# Reading a nanobody interface with a bacterial GFA family protein

The starting design is a nanobody that rests against a bacterial GFA family protein, mainly through hydrophobic side chains in its three binding loops, the CDRs.

Target: MEERGVTGSCLCGEVQLRVRMPTLGCVHCHCTMCQRNHGAGYVTWVAVPRQQVEVTSGADRLVVYRSSEHGTRSFCGRCGSSLLCDIALHPNQIDVAHACLHGPIDREPQLHIYFDDRATWTAVGDDLPRLGGKTGLEPIR

Starting nanobody: QVQLQESGGGLVQAGGSLRLSCAVSGIDIGYALMYWYRQAPGKQRELVAIIIFYGITSYADSAKGRFTISRDNTKNTVYLQMDNLKPEDTAVYYCNAHYRSSDYWGQGTQVTVSS

Co-folded model of the target and the binder:
């Protein structure tokens, strides 16, 4: 049975990818690495089983940056768009930048993580659960 | 209708182990934030462990290294493995699911740790 998919790309279009559903999760990450890597107040990530993400064009343009002992971030070497985050602690999944996808996915954003690290110049107006603390995943008030 | 049913509690001697289960119906735990809380007599309910839909976990300081939260999506069930139990772990343990802006609670299961 053919699974429903969504396409995505970098800004210049040279890196193309396809994400097959079902996805595993969708979160807003406020950690400082996400802020710096994307130049943004936070990043919306879609967690997907690794085998359900395919780079369909432009794989030779992807640059892999080891951002921590356990993680890498992949971006287009021509335009700089950050597309993927791969955390070794979650070996069966990969995170895809939601903003790079060209259509709806099977879930809405579900929570904020690393919320204690959030940028002071952003405002969050939704009522999604906010997680933070030492681990970035603890309930906060 | 969403229902959460805890089981696996009981009386155990200090140093022993218990495995709590939370069977969930009415929602798919793969889309929920799943929690274990506990409440000792005369105290406020406190967080013990979290497992989110990715399988990522987090623990209160009192539980780290001794308790393990896990889940089986095919059985729609969340577990709390509790090892090296201490008398201060005596409490009613509650399963909680947060799903689409609503919280759902089980009725709790009593854990009593004797010295």
């Amino acid at each position: 049975m053919e699974e429903r998919g969504v396409t995505g790309s970098c800004l210049c279009g040279e890196v193309q990818l396809r994400v097959r559903m079902p996805t595993l999760g969708c979160v807003h990450c406020h950690c400082t690495m996400c802020q710096r890597n994307h130049g943004a107040g936070y990043v919306t990530w879609v967690a997907v089983p690794r085998q359900q993400v395919e780079v369909t064009s432009g794989a030779d343009r992807l640059v892999v940056y080891r951002s921590s002992e356990h993680g890498t971030r992949s971006f287009c070497g021509r335009c700089g768009s950050s597309l993927l985050c791969d955390i070794a602690l979650h070996p069966n999944q990969i995170d895809v930048a939601h903003a790079c996808l060209h259509g709806p996915i099977d879930r809405e954003p579900q929570l904020h993580i690393y919320f204690d690290d959030r940028a002071t110049w952003t405002a969050v107006g939704d009522d999604l659960p906010r997680l933070g603390g030492k681990t970035g995943l603890e309930p906060i008030r | 209708q969403v229902q959460l049913q805890e089981s696996g509690g009981g009386l155990v001697q200090a140093g022993g182990s218990l495995r709590l289960s939370c069977a969930v119906s009415g929602i798919d735990i793969g889309y929920a934030l799943m929690y274990w809380y506990r409440q000792a007599p005369g105290k406020q309910r406190e967080l013990v462990a979290i497992i989110i839909f990715y399988g990522i976990t987090s623990y209160a300081d009192s539980a780290k290294g001794r308790f393990t939260i896990s889940r089986d999506n095919t059985k729609n069930t969340v577990y709390l493995q509790m090892d090296n139990l201490k008398p201060e772990d005596t409490a009613v343990y509650y399963c909680n699911a947060h799903y689409r802006s609503s919280d759902y609670w089980g009725q709790g299961t009593q854990v009593t740790v004797s010295s």

Numbering is sequential along each chain. In CDR1, L33 lies against target L111 and P129, and Y35 against target P139. CDR2 spans target V27, H90, Q110, L111, L137 and E138, while H98 in CDR3 meets target P129. All structures and outcomes here are model predictions, plausible but untested by experiment.

## Y35F

Does Y35, resting on target P139, need its hydroxyl? The variant scores level with the start and is not kept. F35 only grazes P139, but new contacts with target Q110 and L24 may compensate.

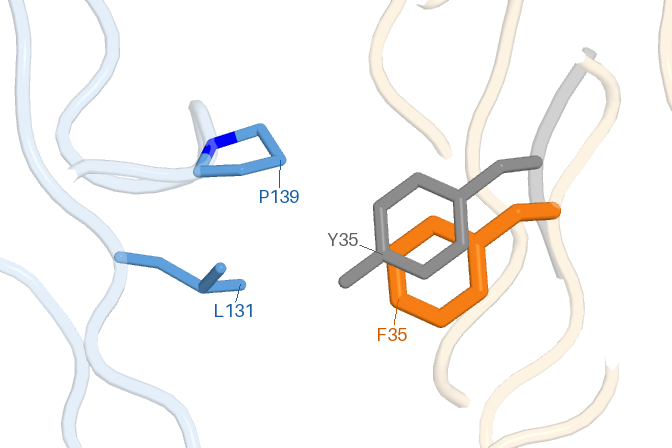
Y35F beside target L131 and P139, with the old side chain gray, the new one orange and target residues blue. Here and below, any dashes link polar atoms that lie close in one sampled model; some don't hold up in repeat predictions, and the text doesn't count them.

## Y31F+F53K+S58T+H98F

Y31 has no stable partner, F53 covers target V27, Q110 and L111, S58 meets target L137, and H98 meets target P129. What if all four change? Predicted binding is worse, with no reliable pose. A lysine on a largely hydrophobic patch could be responsible, though it is not tested alone.

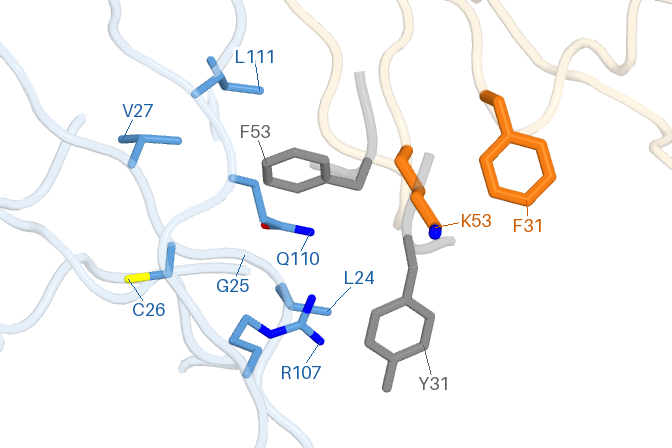
F53K and Y31F near target V27, R107, Q110 and L111.

## R100K

R100 in CDR3 makes no lasting contact, so does the kind of positive side chain matter? The variant scores about the same, and the start remains the working design. Lysine finds no partner either.

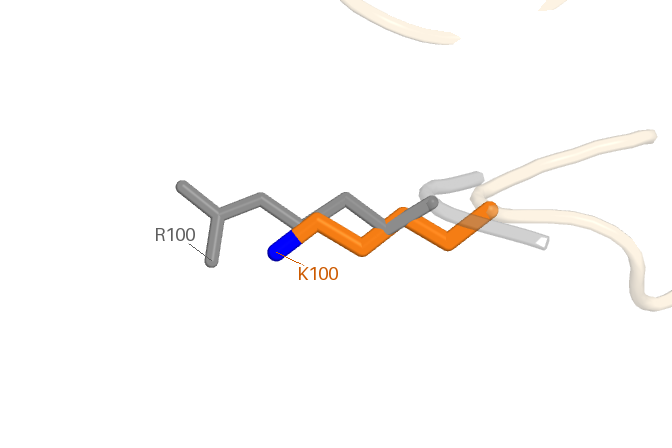
R100K, with no target residue close enough to draw.

## H98F

H98 leans on target P129; what does phenylalanine do here on its own? This variant is predicted to bind far better and becomes the working design. F98 settles on target P139, Y35 hydrogen-bonds to the backbone of target L137, and I50 reaches target T135, while some packing elsewhere is lost. A nonpolar ring plausibly suits the proline, and the rearranged contacts may contribute too.

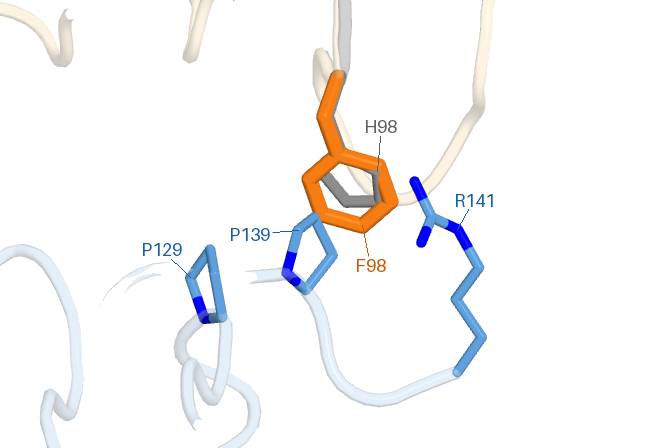
H98F near target P129, P139 and R141, with the old binder laid onto the new pose.

## G30S

G30 in CDR1 has no steady partner. Does a small polar side chain change anything? Predicted binding is essentially unchanged, so glycine stays. Serine also remains clear of the target.

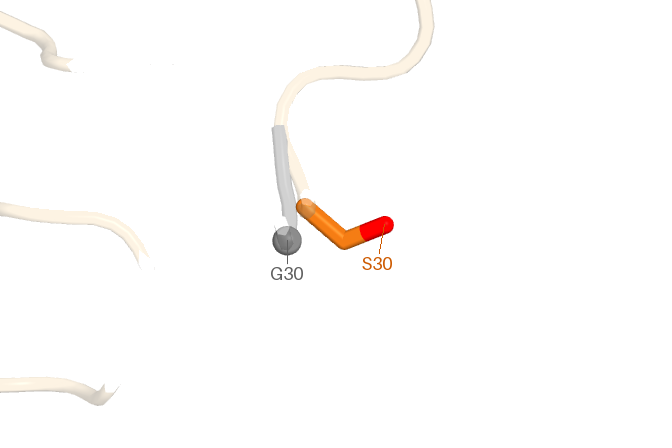
G30S, with no target residue within drawing distance.

## Y35H+I52N+Y54F+I56V

Y35 bonds to the target's L137 backbone and lies against its E138 and P139. In CDR2, I52 grazes target L111, Y54 covers target L24, G25, V27 and A47, and I56 meets target H90. How does replacing all four fare? It scores far below the working design and yields no dependable pose. Histidine may be too short for the backbone bond, but the mutations cannot be separated.

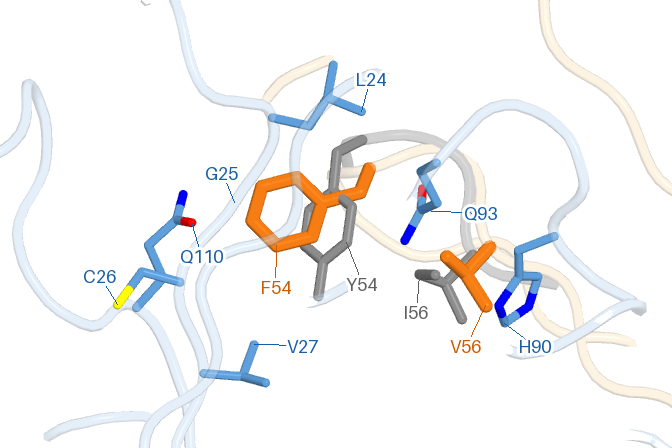
Y54F and I56V near target L24, V27 and H90, with the variant laid onto the earlier pose.

## Y35K+F53Q+Y54L+D103Y

Y35 and Y54 hold the contacts just described, F53 lies on target Q110 and L111, and D103 in CDR3 forms a salt bridge with target R141. What follows from exchanging them? The variant is predicted to bind far worse and cannot be placed confidently. Losing three contacting rings and a charge pair together is probably too much.

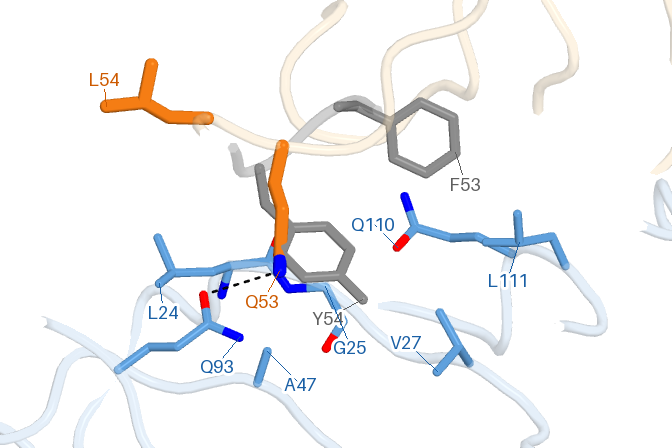
Y54L and F53Q near target L24, V27, Q110 and L111.

## L33I+I52A+S58Y+F98D

L33 meets target L131 and F98 meets target P139, while I52 brushes target L111 and S58 brushes target T135 and L137. How does this set compare? It falls far below the working design, and its pose is uncertain. Aspartate seems a poor substitute for a ring against proline, and Y58 may crowd its surroundings.

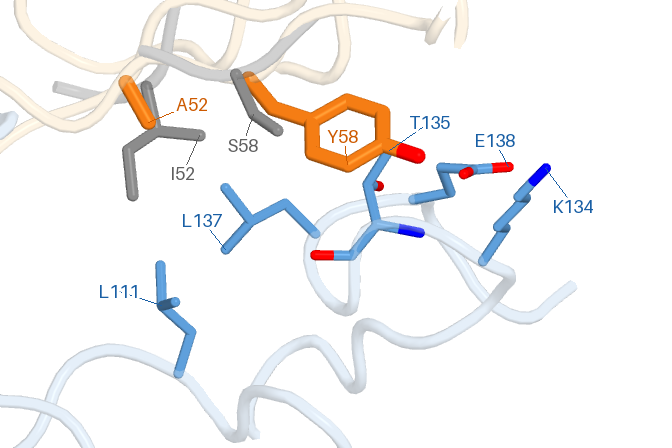
S58Y and I52A near target L111, T135 and L137, with the variant laid onto the earlier pose.

## L33I+I52A+S58Y+F98N

With the same contacts at stake, what if position 98 takes neutral asparagine? Again predicted binding is far worse, with no settled pose. Aspartate's charge alone therefore seems not to explain the previous result; the missing ring or the shared mutations could.

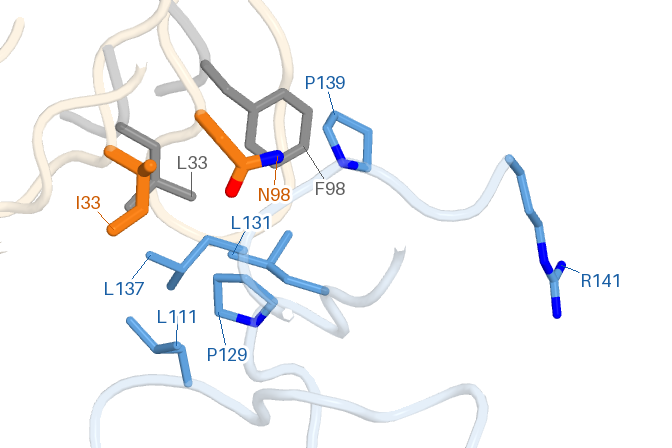
L33I and F98N near target L111, P129, L131 and P139.

## Y35L

Y35 ties into the target's L137 backbone and rests on its E138 and P139. What happens with leucine there? The variant scores far below the working design. L35 loses steady contact and the binder shifts, bringing Y31 to target D106 and R107. Since phenylalanine is tolerated in the starting design, a ring's reach may be what matters, perhaps aided here by the hydrogen bond.

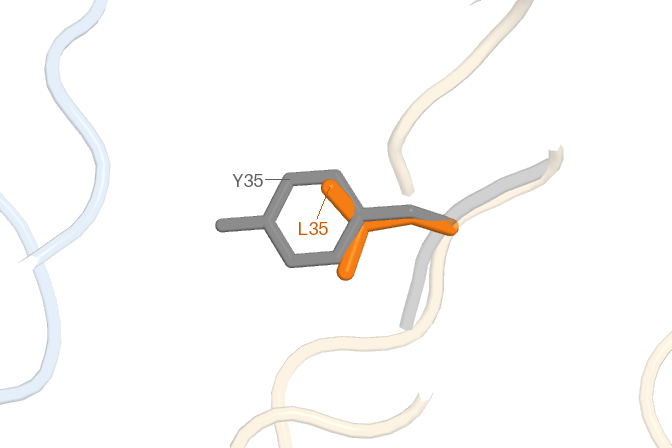
Y35L, with the old binder laid onto the new pose and no target residue near enough to draw.

## L33I+F98H+S101R+D103S

L33, F98 and D103 engage target L131, P139 and R141 respectively, while S101 is free. What does restoring histidine in this company do? Binding is predicted to be worse. In a different pose, I33 meets target Q110 and L111, H98 meets target L128 and P129, R101 skims acidic target residues, and S103 has no partner. Giving up the phenylalanine may contribute.

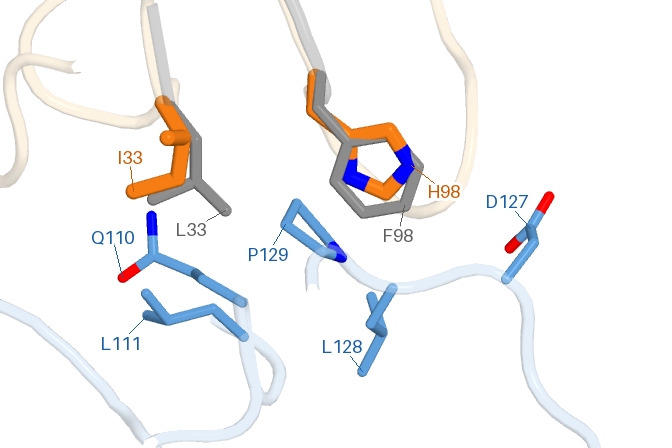
F98H and L33I near target Q110, L111, L128 and P129, with the old binder laid onto the new pose.

## G30E+I52A+F98D+R100G

G30 and R100 lack steady partners, I52 brushes target L111, and F98 sits on target P139. Where does this combination land? It scores below the working design. The binder adopts another pose, with D98 against target Q110 and making a backbone hydrogen bond, while E30 and G100 make only glancing contact. These contacts apparently do not repay the lost hydrophobic packing.

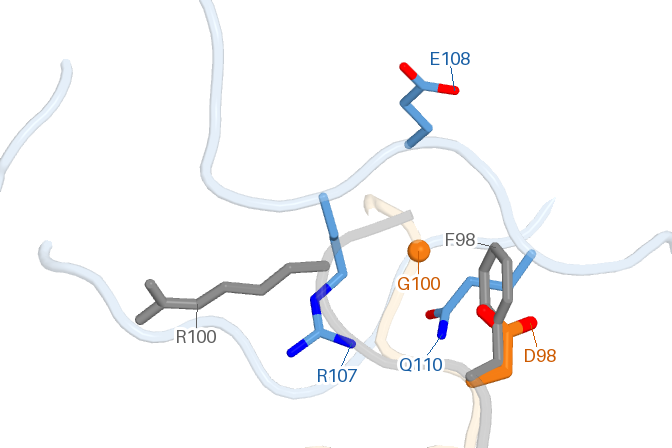
F98D and R100G near target R107, E108 and Q110, with the old binder laid onto the new pose.

## T57Y

T57 in CDR2 just reaches target H90. Does a large ring make a difference? The variant scores on a par with the working design and is set aside. Y57 lies against H90 and hydrogen-bonds to the target's L89 backbone, but Y54 leaves target V27, so gains and losses may cancel.

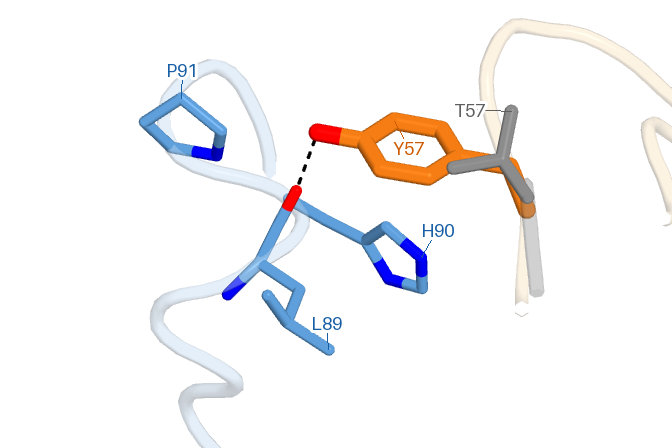
T57Y beside target L89, H90 and P91.

## F53P

F53 covers target Q110 and L111; how does proline serve? Predicted binding is far worse. P53 keeps only L111, while Y54 loses target L24 and D103 stops packing against target R141. Proline offers less surface and restricts the backbone, which probably disturbs CDR2.

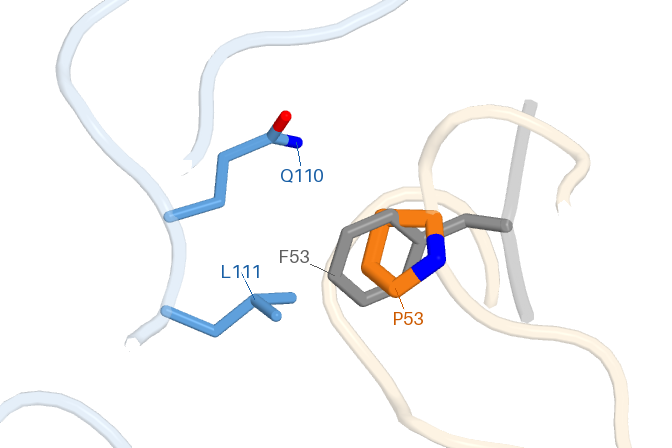
F53P beside target Q110 and L111.

## I50T+T57V+S58E+F98Y

I50 rests on target T135 and L137, which S58 brushes; T57 grazes target H90, and F98 meets target P139. What comes of this more polar set? It scores below the working design. T50 keeps only L137 and D103 loses its packing on target R141, although V57, E58 and Y98 all gain contacts. The contacts do not clearly explain the drop.

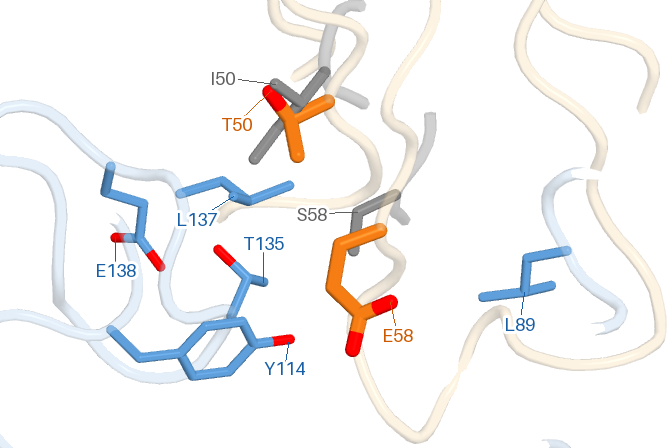
S58E and I50T near target T135, L137 and E138.

## G30S+I56S+S101R+D103R

G30 and S101 are free, I56 meets target H90, and D103 pairs with target R141. What do two serines and two arginines bring? The variant is predicted to bind better and becomes the working design.

The pose shifts. R101 forms a salt bridge with target E108, S30 makes a backbone hydrogen bond to target R107, and Y31 bonds to target D106 and Q110. S56 and R103 make only slight contact, and Y35 gives up its bond to target L137 and its packing on target P139. A more positive CDR3 plausibly suits this acidic stretch, but no single mutation can take the credit.

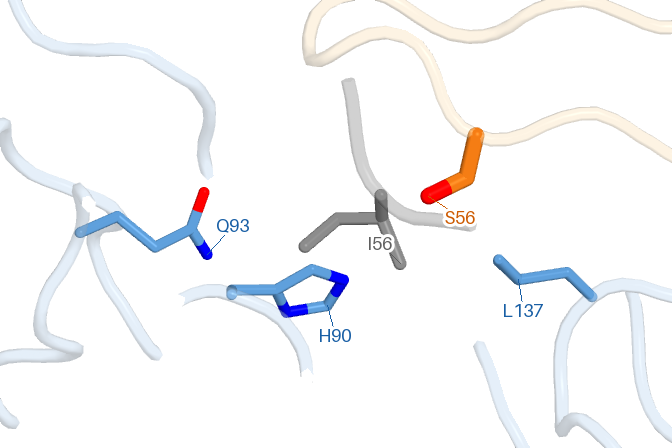
I56S near target H90, Q93 and L137.

## The resulting design

The best design overall carries G30S+I56S+H98F+S101R+D103R. It scores far above the start, and its modelled interface is moderately confident.

Final nanobody: QVQLQESGGGLVQAGGSLRLSCAVSGIDISYALMYWYRQAPGKQRELVAIIIFYGSTSYADSAKGRFTISRDNTKNTVYLQMDNLKPEDTAVYYCNAFYRRSRYWGQGTQVTVSS

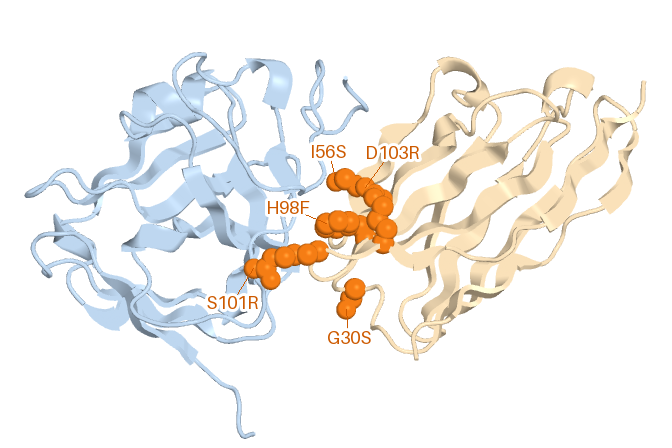
The final complex, with the target pale blue, the binder pale orange and side chains that differ from the start as orange spheres.

## What this target wants

The predictions favor a hydrophobic core with a polar rim. Phenylalanine at binder position 98 has the clearest support, and it finally rests on target L128 and P129. F53 supplies another ring, over target G25, V27, Q110 and L111, beside Y54 on target L24. The binder's aliphatic L33, L47, I50 and I52 cover the target's leucines and prolines.

At the rim, the favored design pairs positive R101 with target E108, and uses S30, Y31 and S58 for hydrogen bonds. These features are supported only as a package, since G30S alone changes little and S101R also appears in a lower-scoring variant.

The predictions argue against proline at 53 and leucine at 35, although Y35 is less engaged in the final pose. Every combination that replaces F53 or F98 with something more polar also scores lower, so both rings are best kept.